The target was universal stress protein F from Alphaproteobacteria.

Target sequence: MFKSILVPVAPDHPERLEEQLAIARALAGDDARIAVLSVVETVPLYVAAEVPTVVFERAEDETRAALEKALDGTGLALEVVHGHAPTVILDKMREMAADLVIIRSHKPGLSDWVMGSTAGRVVRHASCSVHVIR

Starting nanobody, numbered sequentially along the chain: EVQLQASGGGFVQPGGSLRLSCAASGSMDGIWYVGWFRQAPGKEREFVSAILLTPSGASYYADSVKGRFTISRDNSKNTVYLQMNSLRAEDTATYYCAPLITSGSGSGYDYWGQGTQVTVSS

Predicted complex (target, then binder):
């Protein structure tokens, strides 16, 4: 039974959040805290300097809106953070003293056995239980 | 990691059309944008167009290509296209495609690759 659950969701697949939340609720203890986190990774600075700022702003706005819609009626707050996804997830895990992280690993086009780089790094370095959705 | 490869360049007369392709070596999961850029000899690389790989599929264009170029995506082929119509001599450049935001992308790989040459000439 878990009391502090972190749910990282990829911003490019907000539809996958419902499955992660269903698992979080199934594993949650009474009065468990569930935090939903989306990490927006940035390109290297030399690429970013050539891209109109509106492209980055629109992507974040659309992602936030889609995730907020998926969370409507749940009472759960969304946090959106820019950074390197494994690093941000592990930092948030420590900050909230998470006892469970629920993360998706599957990347279409890879062999069934291969774990995505974000999920793999989180599993290797997390100080708590990690539930990996394939 | 995903690798993006631009192709489809060639020689075309002014007013003509070309369609460029940007193909991923694997899944485009974790790639939230694909952008097209171009660089003419002696000039700085410039933004041409971008498409969100979100359900909205929103597209963006530099002022110089609005109304002439159309960016699109074919999910079944993991490919982004740039349809270039009403081509002009000033569109002559090497065209590159690159991911603009990626989940878990490694810093330090060559975002630009080799590109594909488009030449608009009589």
């Amino acid at each position: 039974m878990f009391k502090s659950i972190l749910v990282p969701v990829a911003p490019d697949h907000p539809e996958r959040l419902e499955e992660q939340l269903a698992i979080a609720r199934a594993l949650a203890g009474d009065d468990a805290r569930i935090a939903v986190l989306s990490v927006v990774e940035t390109v290297p600075l030399y690429v970013a300097a050539e891209v109109p700022t509106v492209v980055f702003e629109r992507a974040e706005d659309e992602t936030r809106a889609a995730l907020e819609k998926a969370l409507d009626g749940t009472g759960l707050a969304l946090e959106v953070v820019h950074g390197h996804a494994p690093t941000v997830i592990l930092d948030k895990m420590r900050e909230m003293a998470a006892d469970l992280v629920i993360i998706r690993s599957h990347k279409p086009g890879l062999s069934d056995w291969v774990m995505g780089s974000t999920a793999g790094r989180v599993v290797r370095h997390a100080s708590c239980s990690v539930h990996v959705i394939r | 990691e995903v690798q993006l490869q631009a192709s489809g360049g060639g020689f075309v007369q002014p007013g003509g059309s070309l369609r460029l392709s940007c193909a991923a070596s694997g899944s485009m999961d974790g790639i939230w944008y694909v952008g097209w850029f171009r660089q003419a000899p002696g000039k700085e690389r410039e933004f041409v167009s971008a498409i969100l790989l979100t359900p909205s599929g929103a597209s963006y264009y530099a002022d110089s290509v609005k109304g002439r170029f159309t960016i699109s995506r074919d999910n079944s082929k993991n490919t982004v296209y740039l349809q270039m119509n009403s081509l002009r001599a000033e569109d002559t450049a090497t065209y590159y495609c690159a991911p603009l935001i990626t989940s878990g992308s490694g810093s330090g790989y060559d975002y630009w690759g080799q590109g594909t040459q488009v030449t608009v000439s009589s």

All structures and binding effects described here were computed, and none was measured.

Round 1 tested Y33L in CDR1, where the binder's tyrosine lay against Val55, Phe56 and Ala59 of a target helix. The variant strongly outperformed the starting nanobody in silico and became the working design. Leu33 retained Phe56 and Ala59, and binder Leu100 reached Phe56, although Arg45 and Gly104 lost their respective contacts with target Glu50 and Glu41. A smaller aliphatic side chain probably fitted this hydrophobic surface more easily.

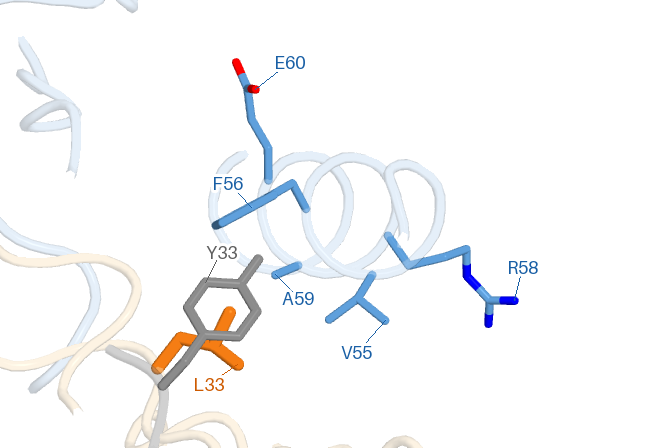
Y33L beside target Val55, Phe56 and Ala59, with the old side chain gray, the new one orange and target residues blue. The close-ups each come from a single predicted structure, whose polar contacts are dashed; the text counts only contacts that most of the models share.

Round 2 introduced L53H in CDR2, replacing a leucine that only grazed target Asp12. This was inferior by the score and was set aside. His53 made fuller contact with Asp12, so the contacts did not explain the result.

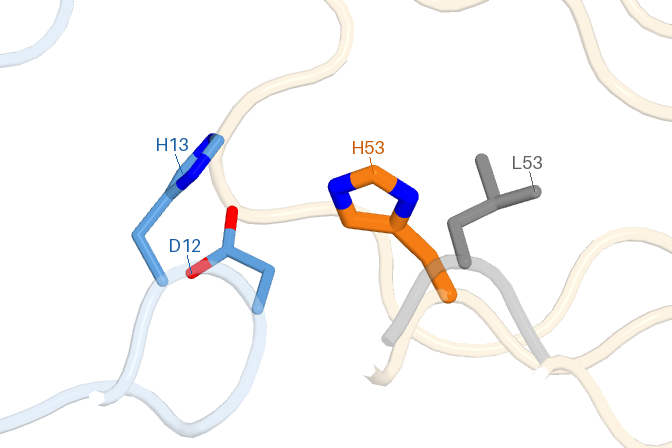
L53H near target Asp12 and His13.

In round 3, L52F replaced a CDR2 leucine resting on Ala59, Glu62 and Thr63 of the target helix. The substitution was expected to hurt, and Leu52 stayed. Phe52 contacted Arg58 and Ala59 instead, and binder Thr54 gained a hydrogen bond to Glu62, but Leu33 slipped from Phe56 and Ala59 to Val55. The ring may have been too bulky to preserve the neighboring packing.

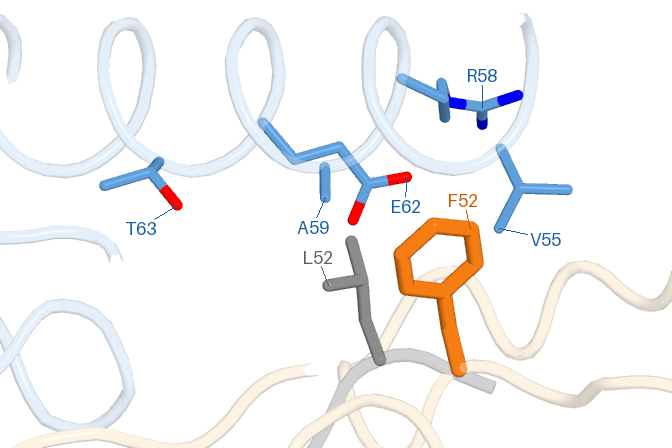
L52F with target Arg58, Ala59, Glu62 and Thr63.

Round 4 combined L100Y/I101V in CDR3. Leu100 had touched target Val51 and Phe56, and Ile101 had touched Phe56. The pair produced a large predicted loss and was dropped. No reliable binding arrangement emerged. Disturbed hydrophobic packing was a plausible cause, but this round could not separate the substitutions.

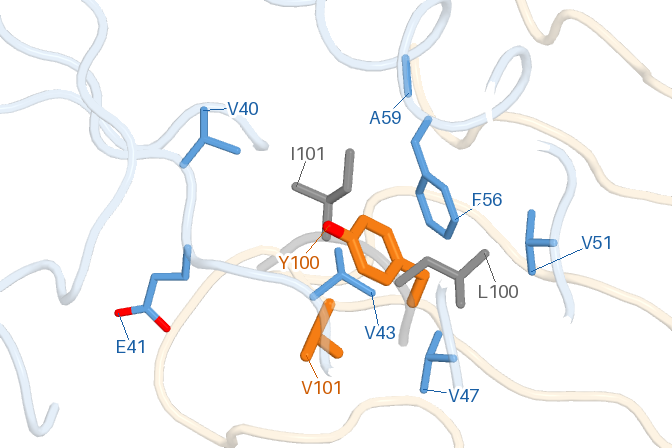
L100Y/I101V among target residues including Val47, Val51 and Phe56.

Round 5 made A50L/P55D in CDR2, where Ala50 brushed target Val55 and Pro55 sat against target Pro14. Together they were predicted to destabilize the complex substantially, leaving the working design unchanged. The variant could not be placed with confidence. Crowding at position 50, or exchanging a rigid, nonpolar proline for an acid near target Asp12 and Glu15, could have been responsible.

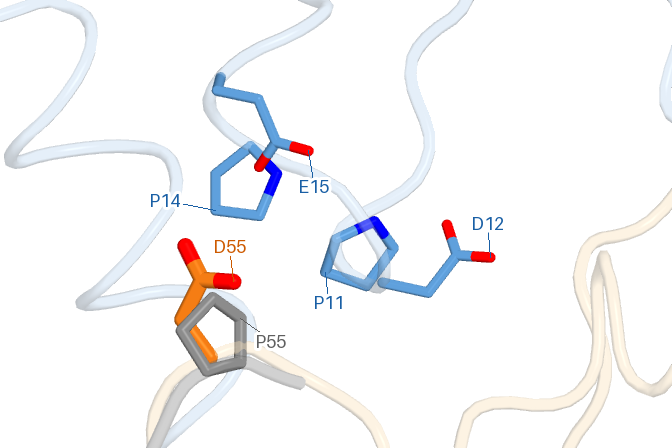
P55D laid onto the earlier design's pose, near target Asp12, Pro14 and Glu15.

Round 6 returned to binder Leu52 with L52G, removing the side chain that met target Ala59, Glu62 and Thr63. The variant underperformed in silico and was not kept. Gly52 had no persistent partner, although binder Asp29 picked up target His13. Taken with L52F, this suggested that the site suited a medium-sized side chain, enough to cover the helix without crowding it.

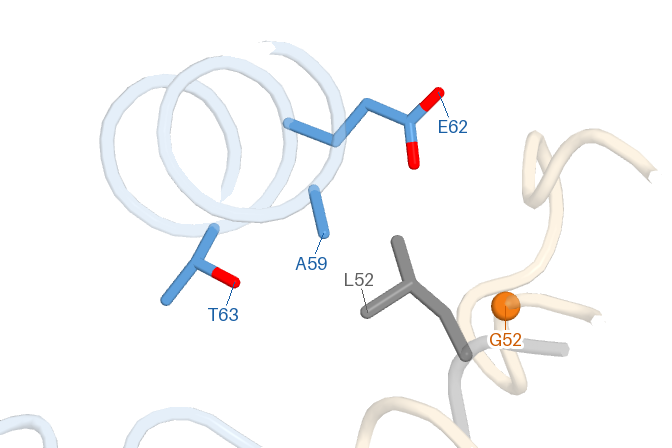
L52G opposite target Ala59, Glu62 and Thr63.

Round 7 paired A58S/G106L. Ala58 in CDR2 had been at the edge of target Glu62, while Gly106 in CDR3 had no consistent contact. The result was a predicted gain, and both entered the working design. Ser58 and framework Tyr60 now hydrogen-bonded to Glu62, and Leu106 lightly touched target Glu41 and Val43. Hydroxyl donors suit a carboxylate and may have contributed, though neither substitution was tested alone.

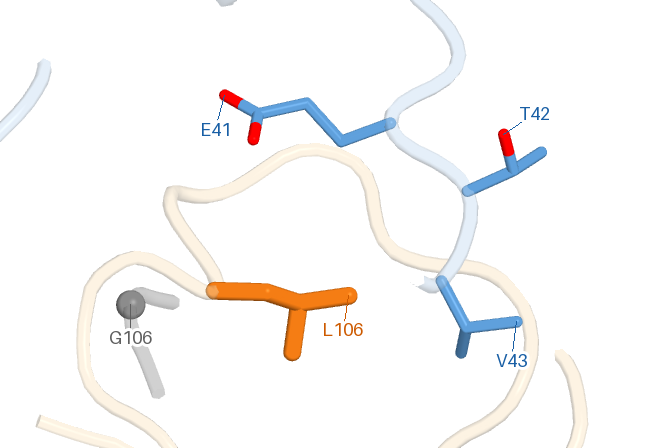
G106L beside target Glu41, Thr42 and Val43.

In round 8, P99F/S103H altered CDR3, where Pro99 skimmed target Val43 and Ser103 lay on target Ala10. This variant was far inferior by the score and was discarded. The new residues kept the same partners and binder Arg45 regained target Glu50, but the hydrogen bond from Tyr60 to Glu62 disappeared. These modest changes hardly explained the outcome; losing proline's constraint on the loop or adding bulk may have mattered.

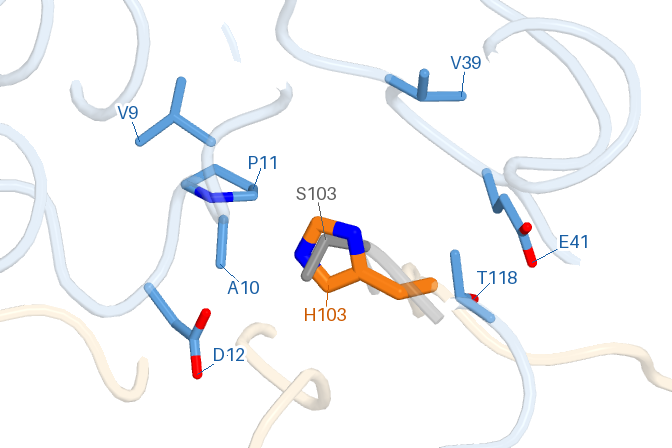
S103H near target Ala10, Pro11 and Asp12.

Round 9 examined L33K, at the CDR1 leucine touching target Phe56 and Ala59. It was expected to hurt considerably, so Leu33 was retained. The modelling did not settle on a dependable complex. Burying a charge against nonpolar side chains was probably costly; of the residues tried here, compact, uncharged leucine fared best.

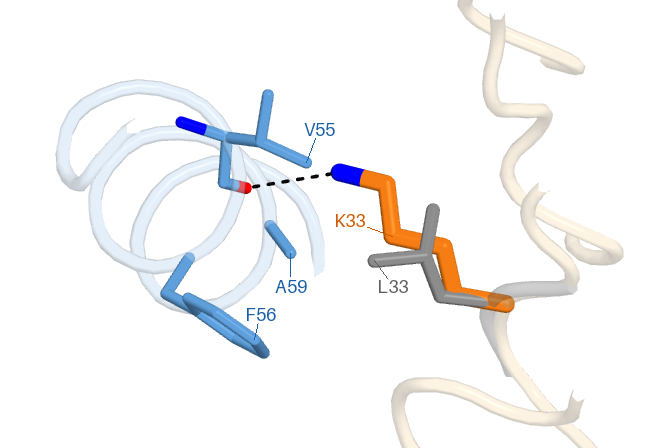
L33K facing target Val55, Phe56 and Ala59.

Round 10 tested L100Y by itself, replacing the CDR3 leucine that contacted target Val51 and Phe56. The variant underperformed badly in silico and was rejected. Its position on the target was again uncertain. Tyrosine seemed too large or too polar for the site and could have accounted for round 4 without any contribution from I101V.

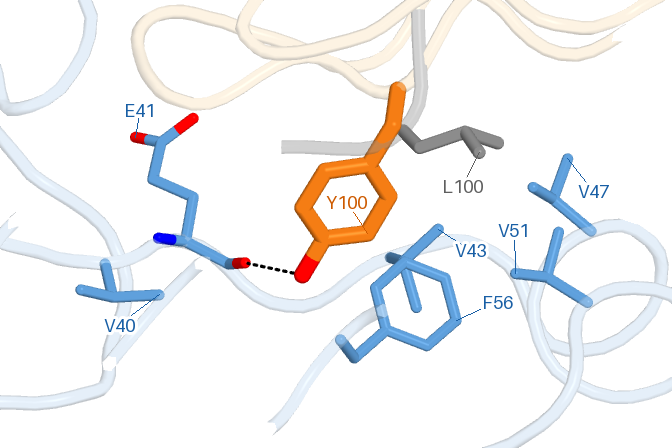
L100Y among target Val43, Val47, Val51 and Phe56.

Round 11 introduced G57S/G104R. Gly57 in CDR2 lacked a regular partner, and Gly104 in CDR3 made only glancing contact with target Glu41 and Thr118. The pair was predicted to stabilize the complex and was carried forward. Arg104 lay against target His106, Ser57 remained unengaged, and binder Leu33 lost contact with Phe56. Arginine's reach may have added useful surface, but an effect of serine on loop shape could not be excluded.

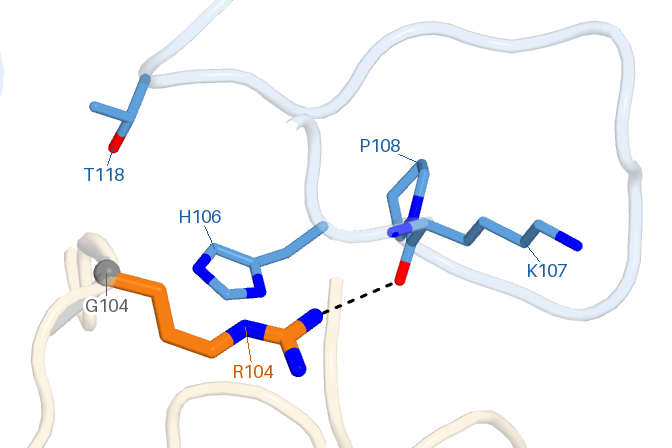
G104R with target His106, Lys107, Pro108 and Thr118.

Round 12 tried L100F, at a leucine whose contact was now with target Val51. A large predicted loss followed, and the working design stood. No trustworthy placement was obtained. Because phenylalanine lacks tyrosine's hydroxyl yet fared similarly, the size or flat shape of the ring was the likelier obstacle.

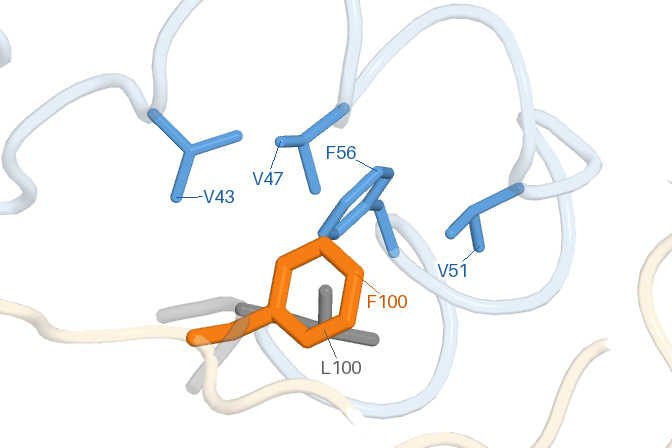
L100F among target Val43, Val47, Val51 and Phe56.

In round 13, I101G removed the CDR3 side chain that leaned on target Phe56. The variant was superior by the score and became the working design. Gly101 made no lasting contact, but binder Leu33 now engaged Val55 and Phe56, and Leu106 settled against target Glu41. Tyr60 lost its hydrogen bond to Glu62, and Tyr111 its contact with target Val43. Extra room or backbone freedom may have let neighboring residues fit better, outweighing those losses.

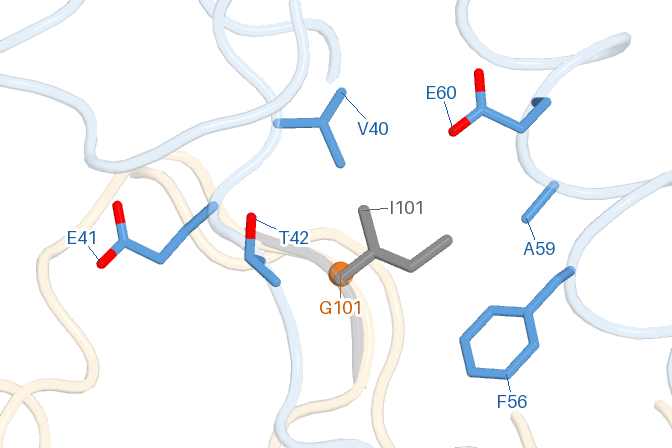
I101G near target Val40, Glu41 and Phe56.

Round 14 combined I31K/L100F. Ile31 in CDR1 had marginal contact with target Asp12, and Leu100 rested on Val51. The pair was predicted to destabilize the complex markedly and was not adopted. Lys31 stayed peripheral to Asp12, while Phe100 touched Val47 and Val51. The binder shifted: Trp32 left target Pro11 and Asp12 for Ala59 and Glu60, and Leu33 lost Val55. This fitted the earlier intolerance of rings at position 100, although lysine's share was unresolved.

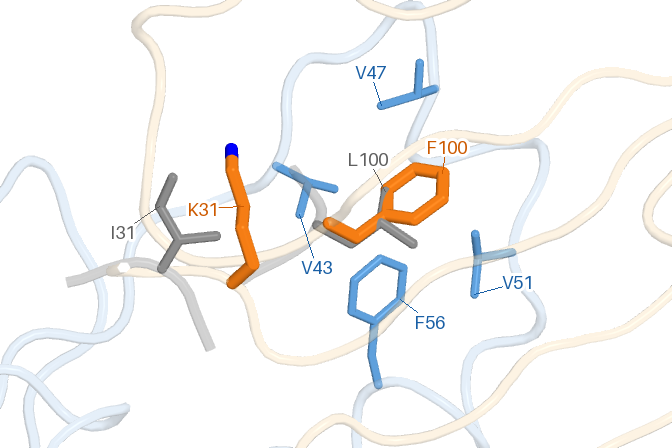
I31K/L100F, with target Val43, Val47, Val51 and Phe56 drawn.

Round 15 made T102V/Y111E in CDR3. Thr102 had formed a main-chain hydrogen bond with the backbone of target Glu41, and Tyr111 had covered target Pro44, Tyr46 and Val47. The variant was far inferior by the score and was not retained. Val102 only skirted target Glu41 through Pro44, and Glu111 made a backbone hydrogen bond to Tyr46 in place of the aromatic packing. Binder Arg104 also lost His106, and CDR1 contacts rearranged. Losing either the backbone pairing or the hydrophobic cover could have been responsible.

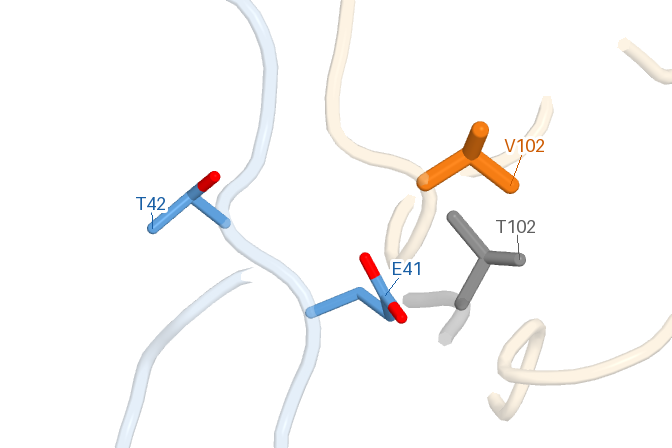
T102V beside target Glu41 and Thr42, with the old binder laid onto the new pose.

The best design overall came from round 13 and carried Y33L/G57S/A58S/I101G/G104R/G106L. It far outperformed the starting nanobody in silico, and its interface was predicted with confidence.

Final sequence: EVQLQASGGGFVQPGGSLRLSCAASGSMDGIWLVGWFRQAPGKEREFVSAILLTPSSSSYYADSVKGRFTISRDNSKNTVYLQMNSLRAEDTATYYCAPLGTSRSLSGYDYWGQGTQVTVSS

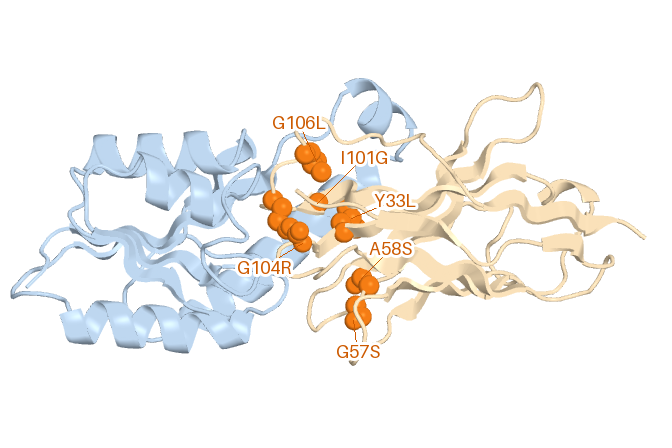
The whole final complex, with the target pale blue, the binder pale orange and side chains that differ from the start shown as orange spheres.

The predictions favored closely fitted nonpolar coverage of the target surface from Pro44 to Ala59. Leucine was the preferred binder residue at position 33 against Val55, Phe56 and Ala59, at 52 against Ala59 and Glu62, and at 100 against Val51. Binder Phe37, Phe47, Tyr60, Tyr111 and Trp112 extended this coverage, while Trp32 bridged target Ala10 to Asp12, Val40 and Thr63. Of these aromatic residues, only Tyr111 was varied, and never alone.

Around that core, the favored design offered hydroxyls from Ser56 and Ser58 to target Glu62, backbone hydrogen bonds from Gly30 to Asp12 and from Thr102 and Leu106 to Glu41, a salt bridge from Asp29 to Arg16, and the long Arg104 side chain to His106. Glycine was preferred over isoleucine at binder position 101, despite making less contact. The predictions argued against aromatic rings at 33, 52 and 100, lysine at 33, glycine at 52 and histidine at 53, and, less specifically, against the paired substitutions that altered Pro55, Pro99 or Tyr111.